User: How can a nanobody grip a surface where acidic side chains border hydrophobic ones? The target is a bacterial CENP-V/GFA domain-containing protein.

Target sequence: MEFNIIPDEEALSKCAWCHNHISDHMEVFGAGAKLKPDIDLSEYESHCIQISLVSEEKPIYMMVTTQGSEAKKDDKDCMFLFCSEECGKKLKNVWKKKSL

Starting nanobody: QVQLVESGGGLVQVGGSLRLSCVVSGSVLSRFRVGWYRQAPGKRREMVADINSGGSTNYAGSVKGRFTISRDNAKKTSYLQMNNVKPEDTGVYYCRLSFFNDYWGQGTQVTVSS

Advisor: It has to cover leucine and methionine side chains while leaving nearby carboxylates with water or polar partners. Initially, CDR1 lies against target Leu12, and CDR3 reaches Met63, Met79 and Leu81, with Asp8 and Glu70 alongside. Numbering is sequential along each chain, not an antibody scheme. All structures and binding effects here come from computation, not measurement.

User: Each candidate is compared with the template, the best design so far. Is predicted binding worse or better with p.Ser30Tyr?

Advisor: Worse. In CDR1, Ser30 only grazes target Val28. Tyrosine gains a backbone hydrogen bond to target Asp24, but binder Ser27 loses Leu12. The bulkier residue may displace the loop.

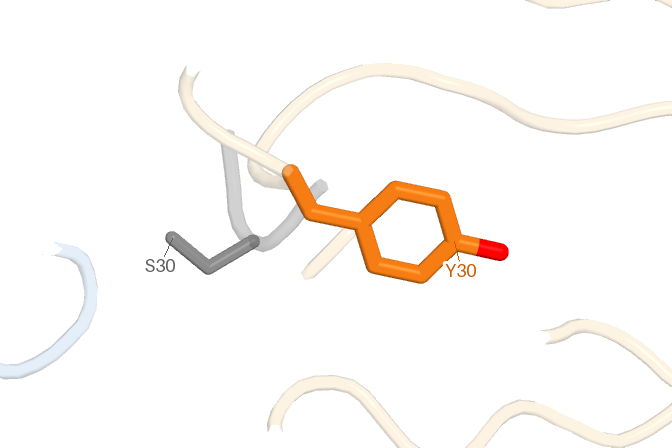
Binder p.Ser30Tyr, overlaid with no target residue near enough to draw; close-ups show old side chains gray, new ones orange and target residues blue. The close-ups each come from a single predicted structure, whose polar contacts are dashed; some don't hold up in repeat predictions, and the text doesn't count them.

User: Does p.Phe32Met represent a predicted improvement?

Advisor: No; it is about level. This CDR1 ring rests on target Leu12, whereas methionine finds no steady partner. Binder Leu29 and Phe99 take up contact with Leu12, perhaps compensating.

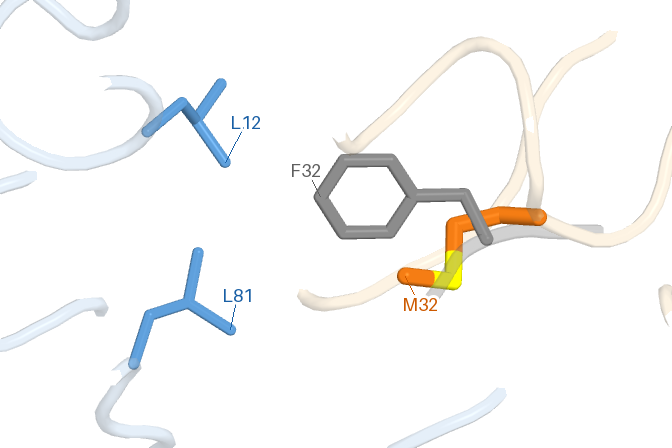
Binder p.Phe32Met with target Leu12 and Leu81.

User: Is p.Val28Ala with p.Phe100Leu an expected upgrade or downgrade?

Advisor: A downgrade, with no reliable pose. In the template, CDR1's Val28 touches target Ile22, and CDR3's Phe100 nestles among Leu12, Cys48, Met63, Thr65 and Met79. Both substitutions shrink hydrophobic side chains, so either could be responsible.

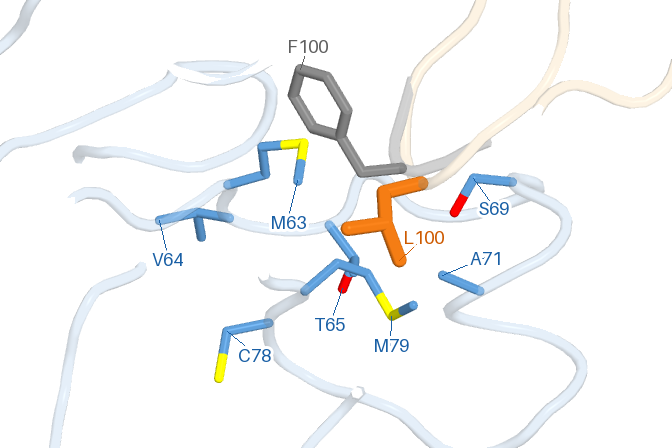
Binder p.Phe100Leu on the template's pose, with target residues including Met63, Thr65 and Met79.

User: Is modelled binding worse or better with p.Tyr103Pro?

Advisor: Far worse, and the placement is uncertain. Tyr103, ending CDR3, hydrogen-bonds to target Asp8 and leans on Leu12. Proline offers neither the hydroxyl nor the aromatic ring, and it constrains the backbone.

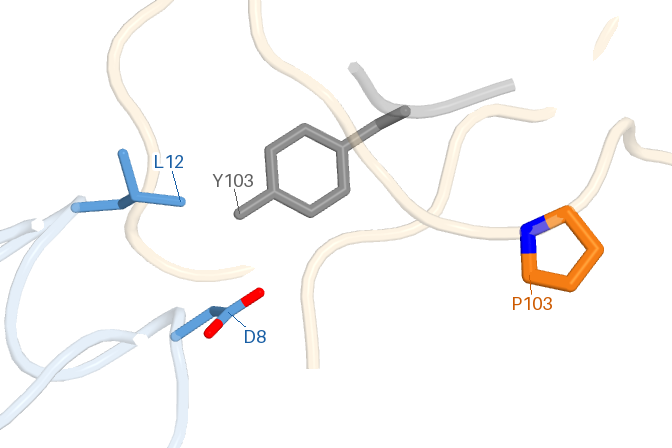
Binder p.Tyr103Pro on the template's pose, with target Asp8 and Leu12.

User: Do p.Phe99Leu and p.Tyr103Ser together improve predicted binding?

Advisor: No, they are a large regression, without a dependable pose. CDR3's Phe99 normally covers target Met63, Met79 and Leu81. Leucine is smaller, and serine probably cannot reach Asp8 as Tyr103 does, but their effects cannot be separated.

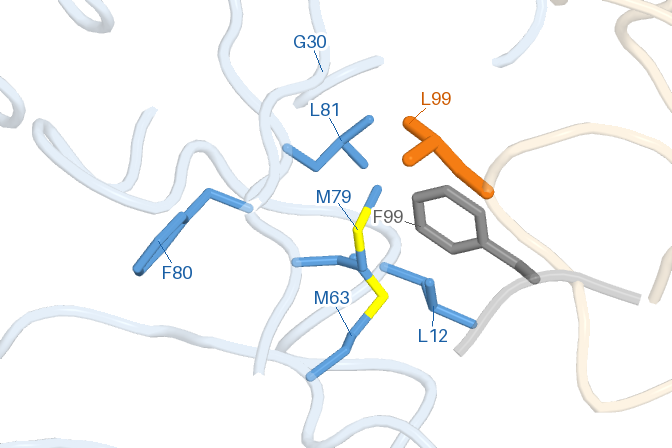
Binder p.Phe99Leu with target residues including Met63, Met79 and Leu81.

User: Is p.Phe100Tyr a computed upgrade or downgrade?

Advisor: An upgrade, and it becomes the template. The ring keeps most of its hydrophobic neighbours, and the backbone bonds to target Thr66 and Ser69 persist. It trades Met79 for Ser46 and adds a hydrogen bond to Asp8. The hydroxyl plausibly satisfies that carboxylate at little cost to packing.

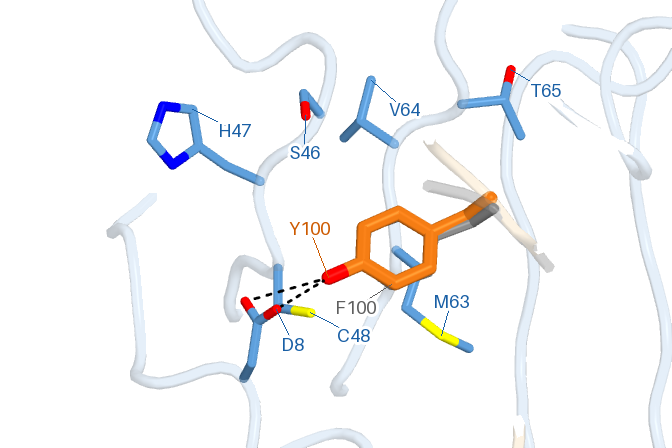
Binder p.Phe100Tyr with target residues including Asp8, Ser46, Cys48 and Met63.

User: Is binding predicted to be worse or better with p.Ser27Asp plus p.Arg96Val?

Advisor: Worse. CDR1's Ser27 only brushes the target, while aspartate sits near the like charge of target Asp24. In CDR3, valine loses Arg96's hydrogen bond to the target Gly68 backbone. Framework Lys76 also loses its salt bridge to target Glu9. Either substitution could account for the decline.

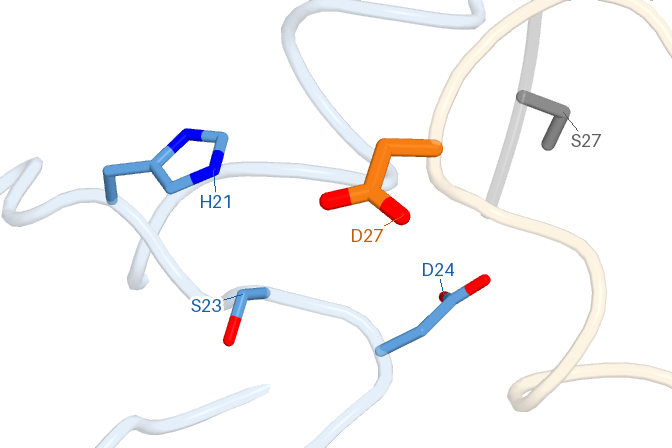
Binder p.Ser27Asp, overlaid, with target His21, Ser23 and Asp24.

User: Does p.Ser30Gly bring an expected improvement?

Advisor: No, a regression. In this template, Ser30 hydrogen-bonds to target Asp24, and glycine makes no lasting contact. Given the tyrosine result too, a small polar side chain seems to suit this spot.

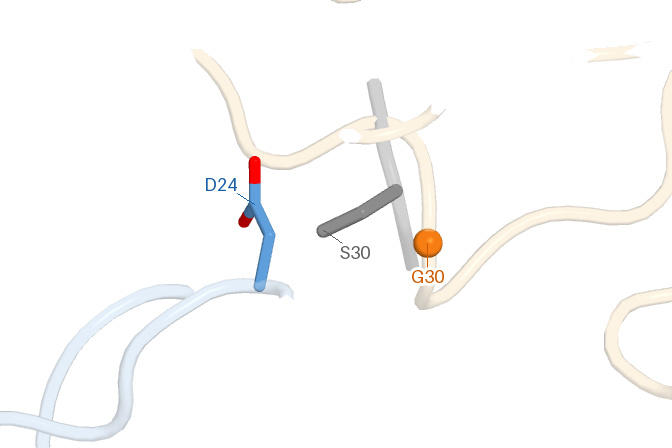
Binder p.Ser30Gly with target Asp24.

User: Is p.Ser30Arg with p.Tyr100Leu a predicted upgrade or downgrade?

Advisor: A large downgrade, with no trustworthy pose. Arginine could in principle pair with target Asp24, but it replaces serine's compact hydrogen bond, while leucine removes the ring and its link to Asp8. Both candidates carrying Leu100 fare poorly, though neither isolates it.

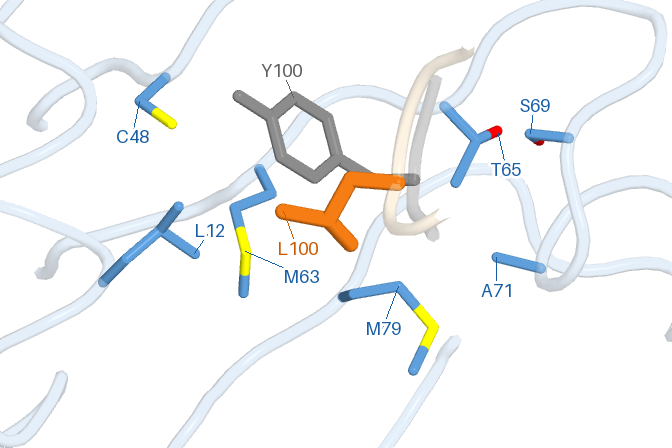
Binder p.Tyr100Leu on the template's pose, with target residues including Leu12, Cys48 and Met63.

User: Is computed binding worse or better with p.Ser98Lys and p.Phe99Asn?

Advisor: Far worse, and no pose is convincing. CDR3's Ser98 just skims target Glu70, while Phe99 lies against Leu12, Met63 and Leu81. Polar asparagine would suit that greasy patch poorly, but lysine may also contribute.

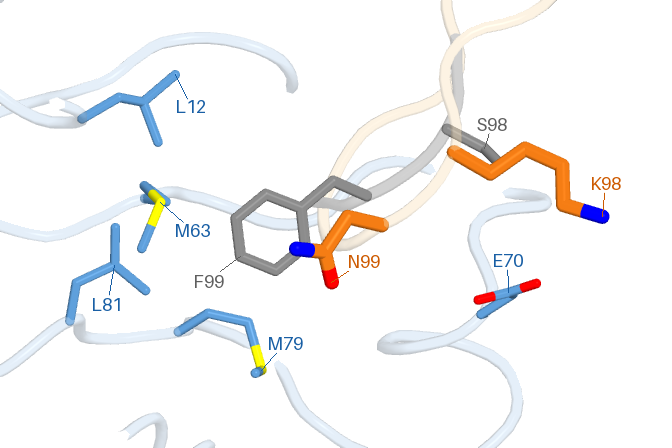
Binder p.Ser98Lys and p.Phe99Asn with target residues including Met63, Glu70 and Leu81.

User: Is p.Ser98Gly a modelled improvement?

Advisor: No, a regression. The faint contact with target Glu70 disappears, although binder Arg96 gains a salt bridge there. The contacts do not explain the drop; glycine may loosen the loop.

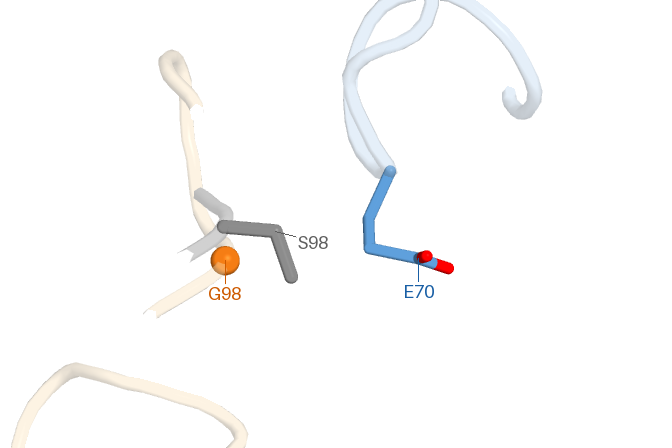
Binder p.Ser98Gly with target Glu70.

User: Is p.Phe32Gly an expected upgrade or downgrade?

Advisor: A downgrade. Packing against target Leu12 goes, and binder Ser30 lets go of Asp24. Methionine also lost Leu12 in the starting design without penalty, so side-chain bulk may help support CDR1 itself.

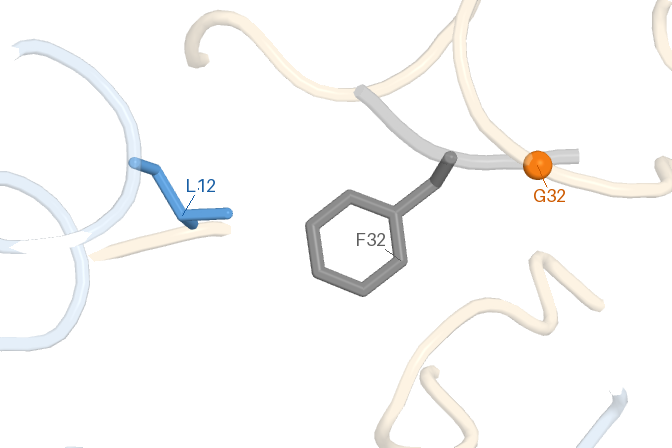
Binder p.Phe32Gly with target Leu12.

User: Is predicted binding worse or better with p.Arg31Glu?

Advisor: Worse. CDR1's Arg31 hydrogen-bonds to the backbone of target Leu12 and Ile22 and lies against Leu12 and Leu81. Glutamate retains only Leu81. It cannot donate hydrogen bonds to backbone carbonyls, and its charge is probably unwelcome on this acidic face.

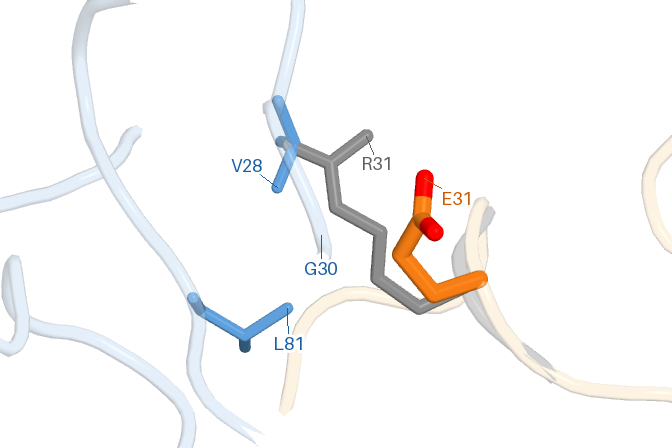
Binder p.Arg31Glu, overlaid, with target Val28, Gly30 and Leu81.

User: Does p.Tyr103Asn represent a computed improvement?

Advisor: No, a large regression, with no reliable placement. Asparagine can donate hydrogen bonds but is probably too short to replace tyrosine's bond to target Asp8. As with proline and serine, the ring is also missing, and it may support the loop.

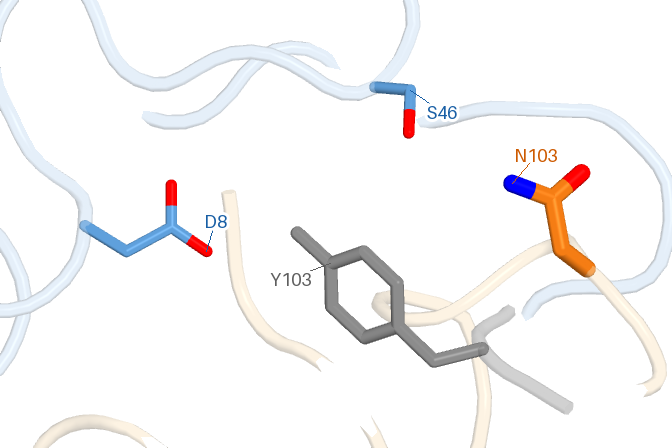
Binder p.Tyr103Asn on the template's pose, with target Asp8 and Ser46.

User: Is p.Phe32Tyr a predicted upgrade or downgrade?

Advisor: An upgrade, so it joins Tyr100 in the template. The ring stays on target Leu12 and gains a hydrogen bond to Asp8. That addition seems to outweigh binder Phe99 and Tyr100 slipping off Leu12.

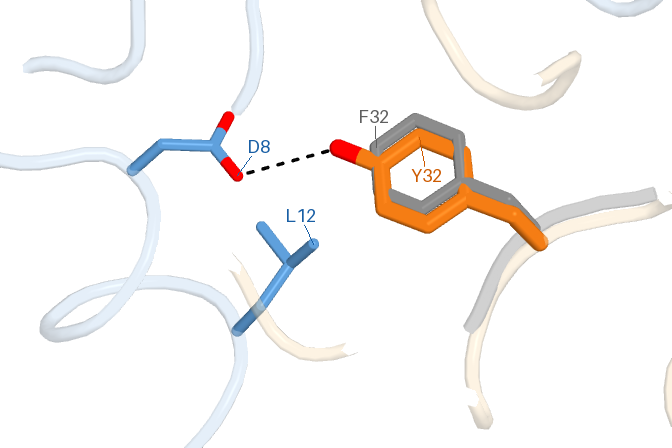
Binder p.Phe32Tyr with target Asp8 and Leu12.

User: Is modelled binding worse or better with p.Ser98Lys alone?

Advisor: Neither; it is essentially unchanged, and the template stays. Lysine keeps serine's contact with target Glu70 and adds a salt bridge, whose benefit may be offset by the cost of shedding water. This points to Asn99 as the earlier pair's problem, although the template has since changed.

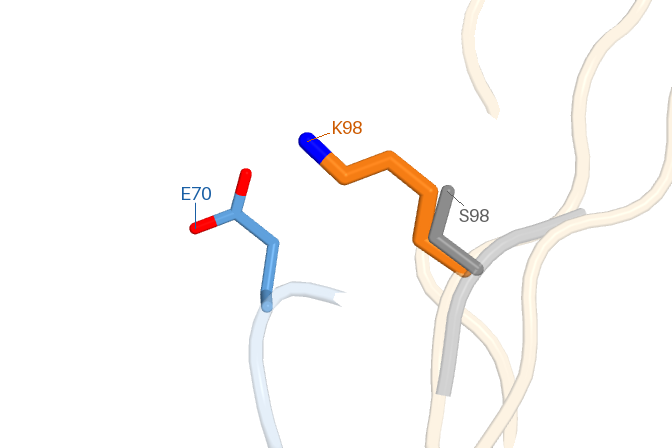
Binder p.Ser98Lys with target Glu70.

User: Do p.Ser98Asp and p.Asn101Arg together improve predicted binding?

Advisor: Yes, and both are kept. Where Ser98 rests against target Glu70, aspartate also touches Ser69 and hydrogen-bonds to the Glu70 backbone, despite the nearby like charge. In CDR3, Asn101 touches only target Ser46, whereas arginine bonds to its backbone and reaches Thr66. Binder Phe99 also regains Met79 and a backbone bond to Ala71. Neither substitution can be credited alone.

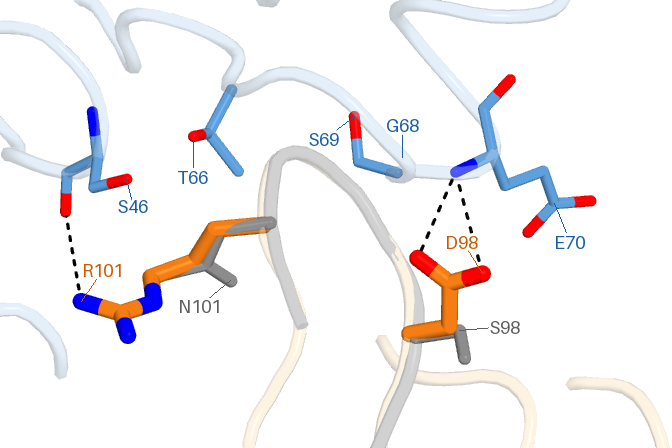
Binder p.Ser98Asp and p.Asn101Arg with target Ser46, Thr66, Gly68, Ser69 and Glu70.

User: Which design is best overall?

Advisor: That one, carrying p.Phe32Tyr, p.Ser98Asp, p.Phe100Tyr and p.Asn101Arg. It is predicted to bind far better than the start, with a confidently modelled interface.

Final sequence: QVQLVESGGGLVQVGGSLRLSCVVSGSVLSRYRVGWYRQAPGKRREMVADINSGGSTNYAGSVKGRFTISRDNAKKTSYLQMNNVKPEDTGVYYCRLDFYRDYWGQGTQVTVSS

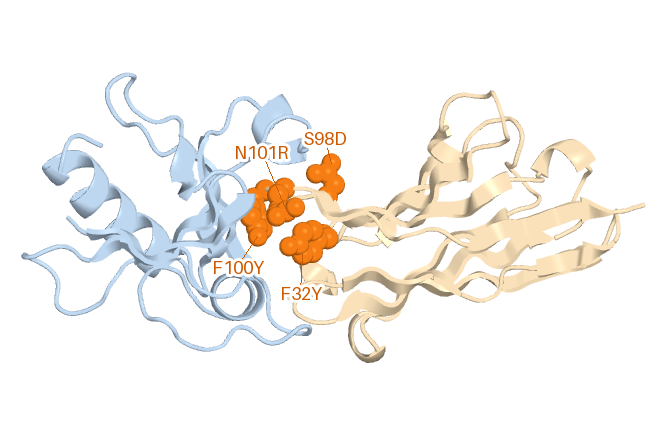
The final complex, with the target pale blue, the binder pale orange and side chains differing from the start as orange spheres.

User: What does this target want from a binder?

Advisor: The predictions favor aromatic rings over its hydrophobic patch and hydrogen-bond donors at the acidic rim. Tyrosines at binder positions 32, 100 and 103 converge on target Asp8, with Tyr32 and Tyr100 also covering Leu12. Phe99 is best retained against target Met63 and Met79.

Around that core, they favor a small polar Ser30 for target Asp24, Arg31 for backbone carbonyls, and Asp98 with Arg101 as a pair. They disfavor stripping the rings from positions 99, 100 or 103, though only 103 is tested singly. They also disfavor glycine at 30, 32 or 98, tyrosine at 30 and glutamate at 31. Charge matching alone is a poor guide, since an added salt bridge to target Glu70 brings no predicted gain.